# Shaping a minibinder for a hydrolase strand and its flanking helices

An exposed protein strand poses a twofold chemical problem: its backbone needs hydrogen-bond partners, while the nonpolar side chains around it need cover from water. This site, on an AB hydrolase-1 domain-containing protein from Actinomycetes, offers such a strand, with helices on either side and charged residues at the rim.

Target sequence: MGHAQHSSELPRVGNGRGRVTRCRRSGVRRRTDQPAQDQSTEIRTYVGTFDAVAAGPRNGRKVLLLHGFPGLGIEWEEQLLALAAAGYRAVAPDQRGYSPGVRPSEIADYGLDYGVNDVVAIADALGWYKFDLVGHDWGACVAWVAAARYEYRVRRRR

Starting minibinder, 64 residues: MSRGLRVEEITPAEAARLHPPGAIIVVVPDGRLYLIRSDDPSVSPSEVARRILEVFRREAARER

Here is the predicted structure of the unmutated complex.
Amino acid sequence: MGHAQHSSELPRVGNGRGRVTRCRRSGVRRRTDQPAQDQSTEIRTYVGTFDAVAAGPRNGRKVLLLHGFPGLGIEWEEQLLALAAAGYRAVAPDQRGYSPGVRPSEIADYGLDYGVNDVVAIADALGWYKFDLVGHDWGACVAWVAAARYEYRVRRRR
Amino acid sequence: MSRGLRVEEITPAEAARLHPPGAIIVVVPDGRLYLIRSDDPSVSPSEVARRILEVFRREAARER
Repeated sequence: MGHAQHSSELPRVGNGRGRVTRCRRSGVRRRTDQPAQDQSTEIRTYVGTFDAVAAGPRNGRKVLLLHGFPGLGIEWEEQLLALAAAGYRAVAPDQRGYSPGVRPSEIADYGLDYGVNDVVAIADALGWYKFDLVGHDWGACVAWVAAARYEYRVRRRR
Repeated sequence: MSRGLRVEEITPAEAARLHPPGAIIVVVPDGRLYLIRSDDPSVSPSEVARRILEVFRREAARER
């Protein structure tokens, strides 16, 4: 039951000594399972397996965040945690070339069209029909082209 | 004010001309695009998060 952390959200400390309390009834998973923490995950898609970090309640409004070049999804960590605290389900994949499970050997397989297709593959694997996109740098290019090309998946339900 | 990040709704043509090095674009479900940009290159991650949430709040208000 210890706390407390001060404003640096989290150093995950273990805790205290306190005894404790009674808290045993429900539970169990306490601090590590709270929706406000990000979690590493894998997204298995038809183009391969993307590594990702994710945060937030699973039924929250969906947001996919795309890193730039060079980058990794964990670079969105502060944004993931803020979105999660606001009730969004936020996911930041490591894009092709950065996920070991999607690392084709041909340079031609790294063009913008492949990045845009990966957005659709990831959304399909997550079961996301309607979601927001946030992109930085290269990821910004991917995001706005994906929106223009696949508007039913980014902006419309159906 | 601190010259923090600004949030501007943009068109696809504007997005194509801006060349996104360092820019953040947010795309919302009905296809609108927002640019988050800074006059100061040293932006904090917390400020970026606040601007993304600002876009989402504007869009929620618009969905009536």

All structures and binding changes described here are computational predictions, not experimental observations.

At the start, the binder's second strand pairs with the target's strand around L133 and G135. The binder's first helix rests against target W144, and its second helix runs from target E78 to target R61. Each design makes replacements in the binder and is compared with the working design, the best one up to that point.

## The central strand and its neighbours

What does P21K/V28Q do to the starting design? Computed binding goes down. Binder position 21, in a loop, only grazes target D137 as either proline or lysine. On the strand, Q28 stays marginally in touch with target D132 and brushes target R156 instead of R155. Such faint contacts do not explain the decline, and the starting design stays.

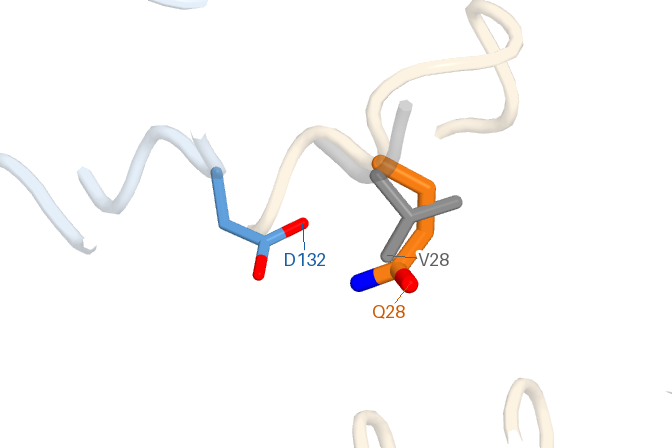
V28Q beside target D132, with the old side chain gray, the new one orange and the target's residues blue. Only one of the repeated predictions is pictured each time, with dashes for its possible hydrogen bonds; the text goes by what most predictions agree on, which may be fewer bonds.

How does P29N/A60E fare? The modelled interaction gets stronger, and this becomes the working design. Binder A60, on the second helix, had no lasting contact, whereas E60 forms a salt bridge with target R61 and a hydrogen bond to target Y88. In the loop, N29 gives up the proline's hold on target R155, while binder D30 settles against target R156. The glutamate's reach to polar partners is a plausible source of the gain, though the two replacements are not separated.

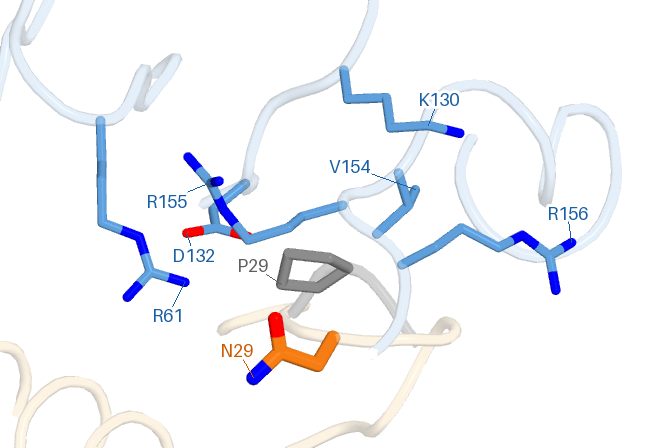
P29N among target R61, K130, D132, R155 and R156.

What follows from V27I/F56Y? Computed binding falls, so neither is kept. Binder V27 paired its backbone with target L133 and fitted against target A143 and A147; I27 loses these contacts and meets target V134 instead. On the second helix, Y56 adds a hydrogen bond to target D132 but leaves target V63. The binder's I52 contact and E63 salt bridge also go. The larger side chains may disturb the fit by more than the new bond repays.

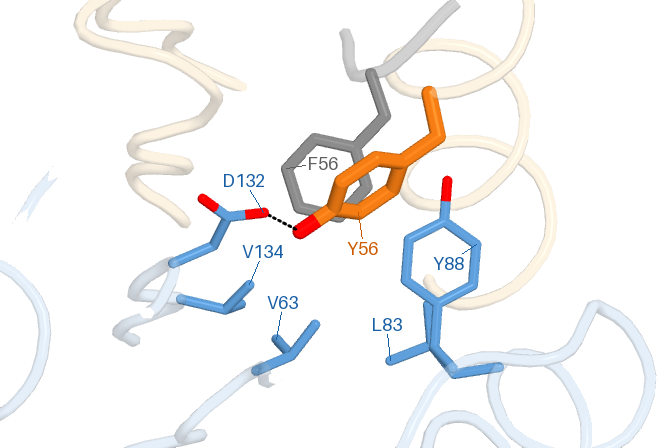
F56Y with target V63, L83, Y88, D132 and V134.

And I25K/R62E? The modelled interaction weakens, and the pair is dropped. Binder I25 hydrogen-bonded through its backbone to target G135 and covered target A140 and W144, but K25 merely skims G135. A charged side chain is probably ill suited to this nonpolar patch. Binder position 62, on the second helix, has no regular target partner in either form.

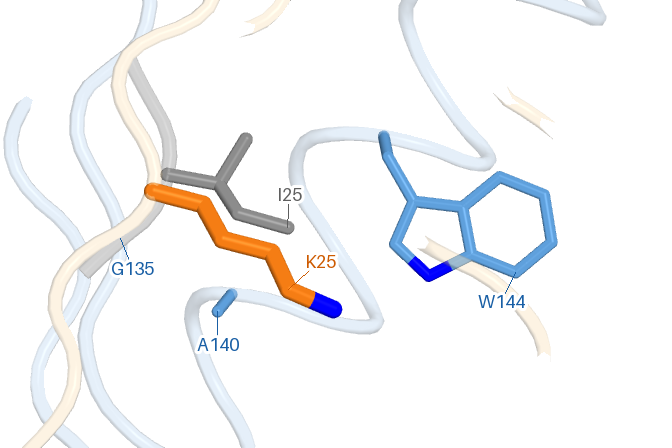
I25K near target G135, A140 and W144.

## The binder's two helices

Where does A15I/F56L lead? Computed binding goes down, leaving the working design unchanged. On the first helix, binder position 15 leans on target W144 both before and after. L56 retains target V63, Y88 and D132 but no longer reaches target L83, perhaps because leucine fills less space than the ring. Binder P12 and L53 pick up nonpolar contacts, while binder D30 loses a salt bridge to target R156.

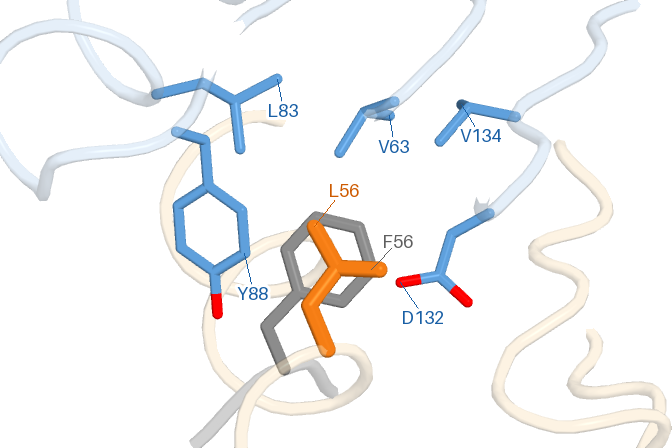
F56L with target V63, L83, Y88 and D132.

What is the effect of L53I/E60M? The modelled interaction gets weaker, and both are discarded. Binder I53 lies against target A82 and L83, just as the leucine did. M60 still touches target Y88 but lacks the glutamate's hydrogen bond to it and the salt bridge to target R61. Those polar losses may matter, as may isoleucine's lower preference for helices.

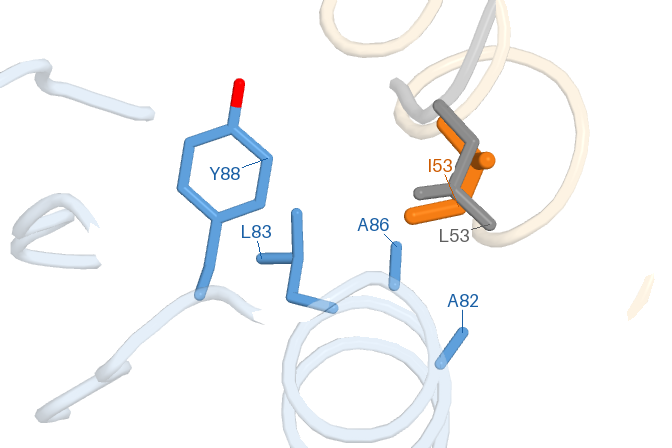
L53I facing target A82, L83, A86 and Y88.

How does P45V/L53I compare? Computed binding drops sharply, and the design is set aside. Binder I53 again keeps the leucine's partners. At the start of the second helix, V45 stays against target E78 but loses the proline's backbone hydrogen bond to target Q79. Binder S46 also lets go of target E78, and binder D30 of target R156. Proline may help seat this end of the helix, although its replacement is not tested alone.

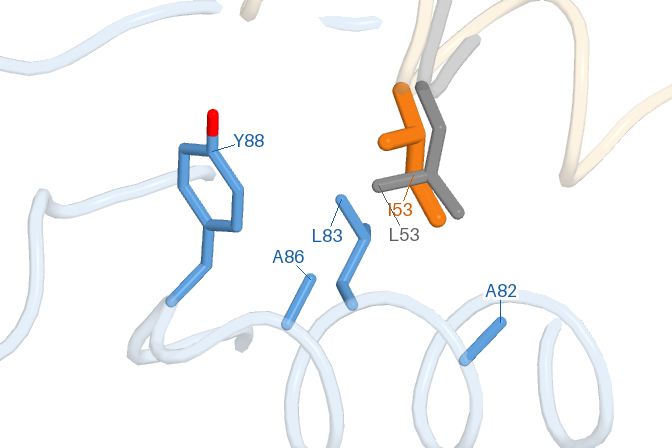
L53I, here paired with P45V, beside target A82, L83, A86 and Y88.

## The strand's side chains and the second helix

What happens with V26D/E63Y? The modelled interaction becomes much weaker, with no reliable placement of the binder, and neither replacement is kept. Binder V26 had covered target V134 from the central strand, and binder E63 had formed a salt bridge with target R61. Burying an aspartate against valine would probably be costly, but the new contacts cannot be read from so uncertain a structure.

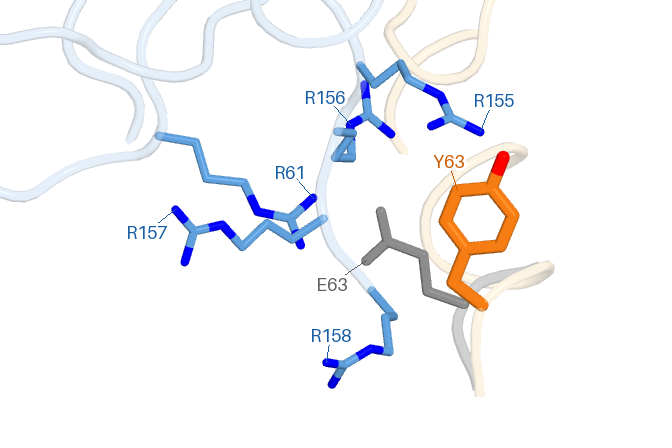
E63Y with target R61 and R155 to R158.

What comes of I25M/A49V? Computed binding goes down steeply, so the working design stands. Binder M25 preserves the backbone bond to target G135 and the contacts with target A140 and W144. On the second helix, V49 touches target E78 as well as Q79. Meanwhile, binder P45 loses its hydrogen bond to target Q79, and binder D30 its salt bridge. Valine may crowd the helix, or flexible methionine may brace the strand less well; the contacts hardly account for so large a fall.

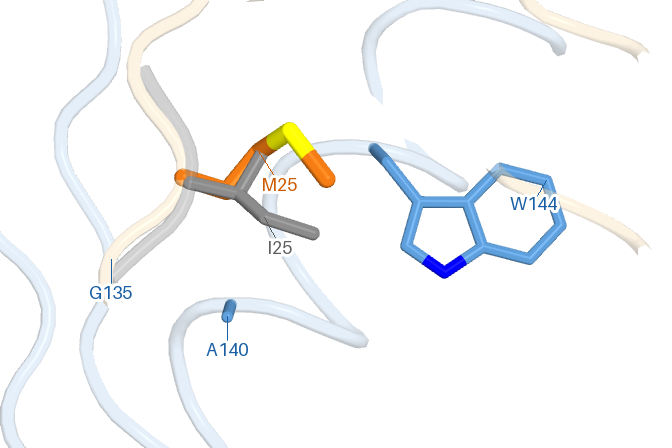
I25M against target G135, A140 and W144.

## The rim of the interface

What does P12L/V28T bring? Computed binding goes up, and both replacements enter the working design. Binder P12 only brushed target W144, whereas L12 rests on target A148, plausibly extending the first helix's nonpolar cover. T28 makes little contact itself, but its neighbour N29 now meets target K130 and hydrogen-bonds through the backbone to target D132. Binder E59 gains a salt bridge to target R61, while binder D30 releases target R156 and binder L53 leaves target A82. Either replacement could drive this rearrangement.

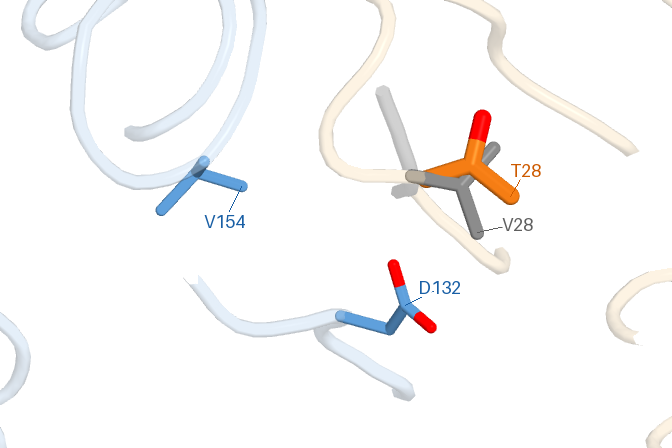
V28T near target D132 and V154, with the old binder laid onto the new pose.

How does S46H/E63Q turn out? The modelled interaction weakens, and the pair goes no further. Binder H46, early in the second helix, forms a hydrogen bond to target E78, which the serine only grazed. At the far end, neutral Q63 loses the salt bridge to target R61, and binder E60 sits less snugly against that arginine. The added hydrogen bond does not translate into a predicted gain.

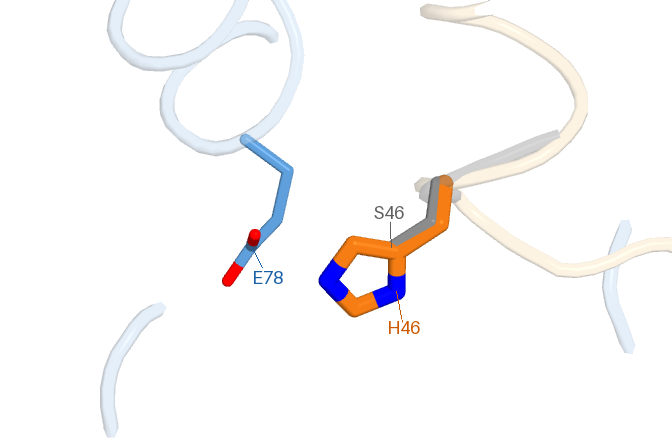
S46H next to target E78.

What about P45Q/E60D? Computed binding declines, and neither is carried forward. Binder Q45 keeps the proline's contacts and adds a hydrogen bond to target Q79. The shorter D60 still pairs with the charge of target R61, but no longer lies along its side chain or bonds to target Y88. Binder E59 and E63 lose their salt bridges to that arginine too, suggesting that length at position 60 helps organize this corner.

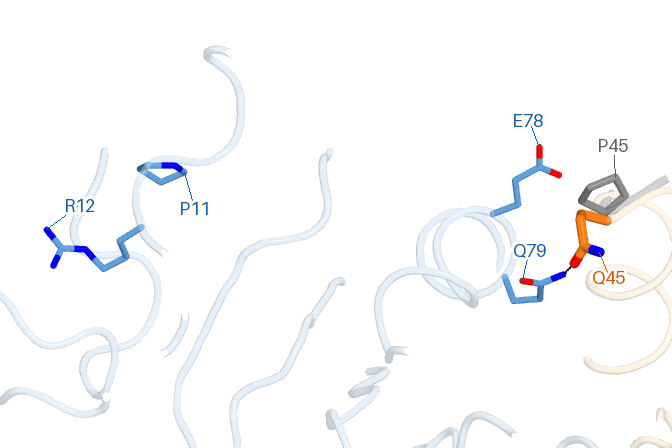
P45Q with target P11, R12, E78 and Q79.

What does N29P/E60R do? Computed binding stays about level, and the working design is retained. Binder P29 remains against target K130 and F131 and touches target D132, without the backbone hydrogen bond. R60 lies alongside target R61 but loses the salt bridge and the bond to target Y88; binder E59 loses its bridge as well. A negative charge at position 60 thus appears dispensable in this pairing, perhaps because a long side chain still supplies contact.

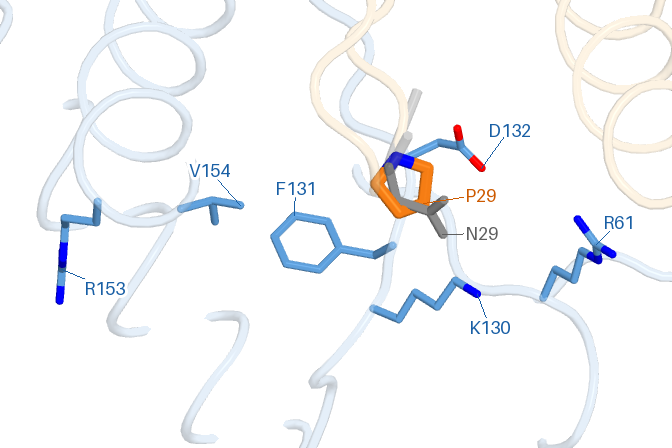
N29P among target R61, K130, F131 and D132.

## Loops and the helices beside them

Where does A23T/F56E leave the interaction? It is far weaker in the model, and the design is dropped. In the loop before the strand, binder T23 keeps the backbone bond to target D137. E56 abandons target V63 and L83 and comes close to the like charge of target D132. It forms a salt bridge with target R61, but binder E60 loses its own. Lost nonpolar cover and charge repulsion are the likely costs.

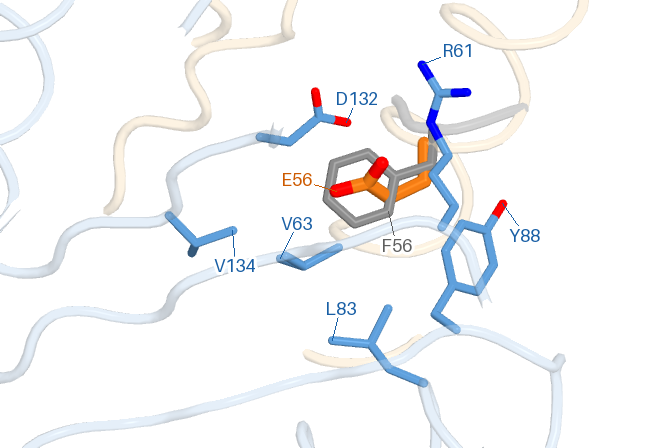
F56E with target R61, V63, L83, Y88 and D132.

How does L12E/E63A perform? Computed binding goes down, so both are left behind. Binder E12 only skims target W144 and A148, where leucine made firm contact with the alanine. A63 offers no salt bridge to target R61, and binder E60 loosens against that residue. A charged group seems a poor substitute for leucine here, though the changes at the other helix may share responsibility.

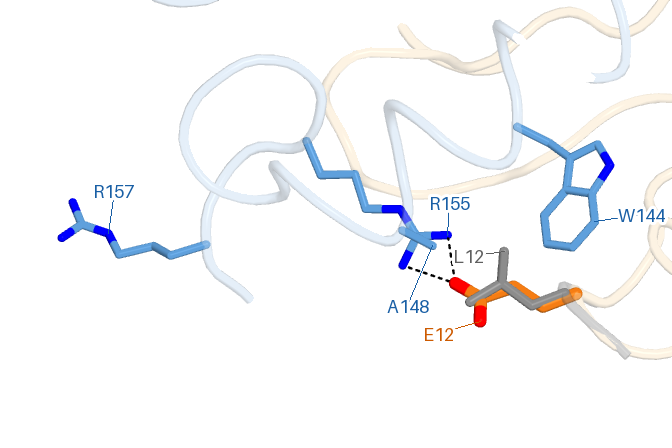
L12E near target W144, A148, R155 and R157.

What results from P21E/A23I? The modelled interaction gets stronger, and this is the new working design. Binder E21 grazes target D137 as the proline did, and I23 keeps the alanine's backbone bond to the same residue. The contacts do not explain the gain. Branched isoleucine may favor the extended backbone leading into the strand, but that is conjecture.

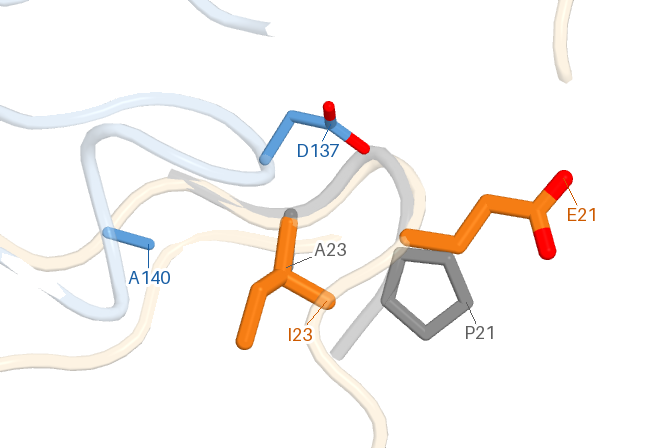
A23I and P21E beside target D137 and A140.

And D30S/E63Q? Computed binding is essentially unchanged, so the working design stays. Binder loop position 30 trades a faint contact with target R156 for one with target R155. Q63 loses the salt bridge to target R61, as does binder E59, which also moves away from the like charge of target D132. These effects may offset one another. The result also cautions against blaming E63Q alone for the earlier decline with S46H.

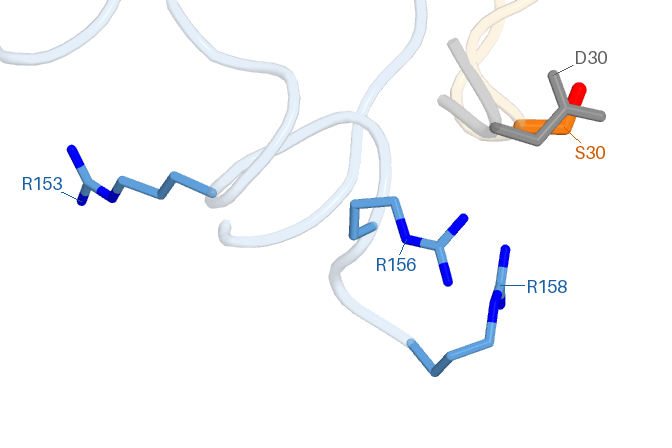
D30S near target R153, R156 and R158.

What does G22P/I23D change? Computed binding falls, and neither replacement is adopted. Binder P22 makes its backbone hydrogen bond to target H136, whereas glycine bonded to target D137. Binder D23 preserves the backbone pairing with target D137. Proline may restrict the turn, and aspartate is a poor strand former that also brings negative charge near an acidic partner.

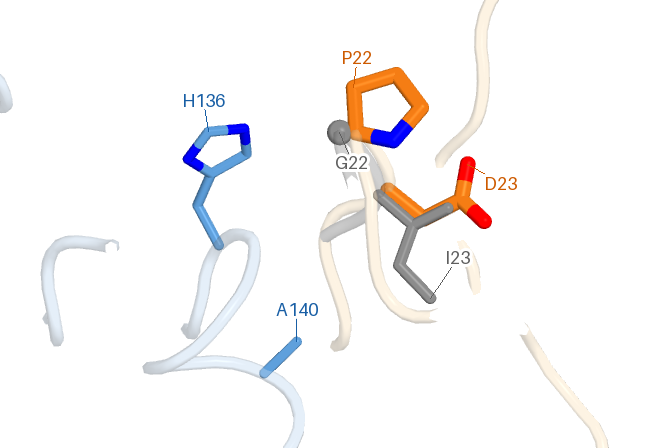
I23D and G22P with target H136 and A140.

## The nonpolar contacts on either side of the strand

How does L33A/I52T fare? The modelled interaction gets much weaker, and the pair is rejected. On the binder's third strand, A33 no longer reaches target W144. On the second helix, T52 still meets target V134, but with a smaller, more polar side chain. Binder I25 also loses target W144, binder V27 loses target A143, and binder P45 loses target E78. Trimming both positions seems to loosen the fit on both sides of the strand.

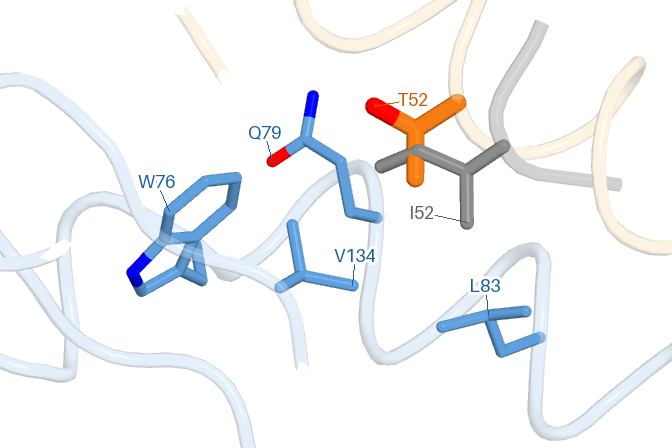
I52T among target W76, Q79, L83 and V134.

## What this target wants from a binder

The best design overall carries P12L/P21E/A23I/V28T/P29N/A60E. Its computed binding is far stronger than that of the starting design, and its interface is predicted with confidence.

Final sequence: MSRGLRVEEITLAEAARLHPEGIIIVVTNDGRLYLIRSDDPSVSPSEVARRILEVFRREEARER

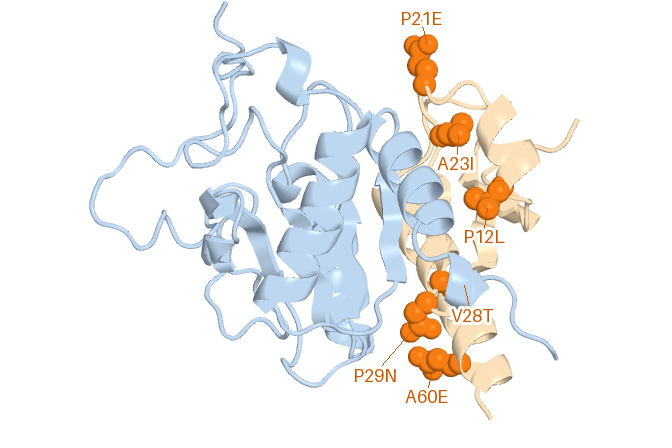
The whole final complex, with the target pale blue, the binder pale orange and side chains that differ from the start as orange spheres.

Because replacements came in pairs, preferences at single positions remain inferences. The predictions favor a binder whose backbone at positions 23, 25 and 27 pairs with target D137, G135 and L133, with branched nonpolar side chains along this stretch. Binder I25 and V27 cover the target helix from A140 to A147, helped by L33, A15 and A16 around target W144 and by L12 at target A148.

On the other side, they favor binder V26 and I52 over target V134, leucine at 53 against target L83, and phenylalanine at 56 among target V63, L83 and Y88. Proline at 45 and a small alanine at 49 suit the approach to target E78 and Q79. At the rim, a long polar side chain at binder position 60 suits target R61; glutamate can also reach target Y88, but no single salt bridge looks essential.

The predictions argue against charges at binder positions 12, 25, 26 and 56, against aspartate at 23 together with proline at 22, against shrinking L33 and I52, and against trading a close nonpolar fit for an extra hydrogen bond.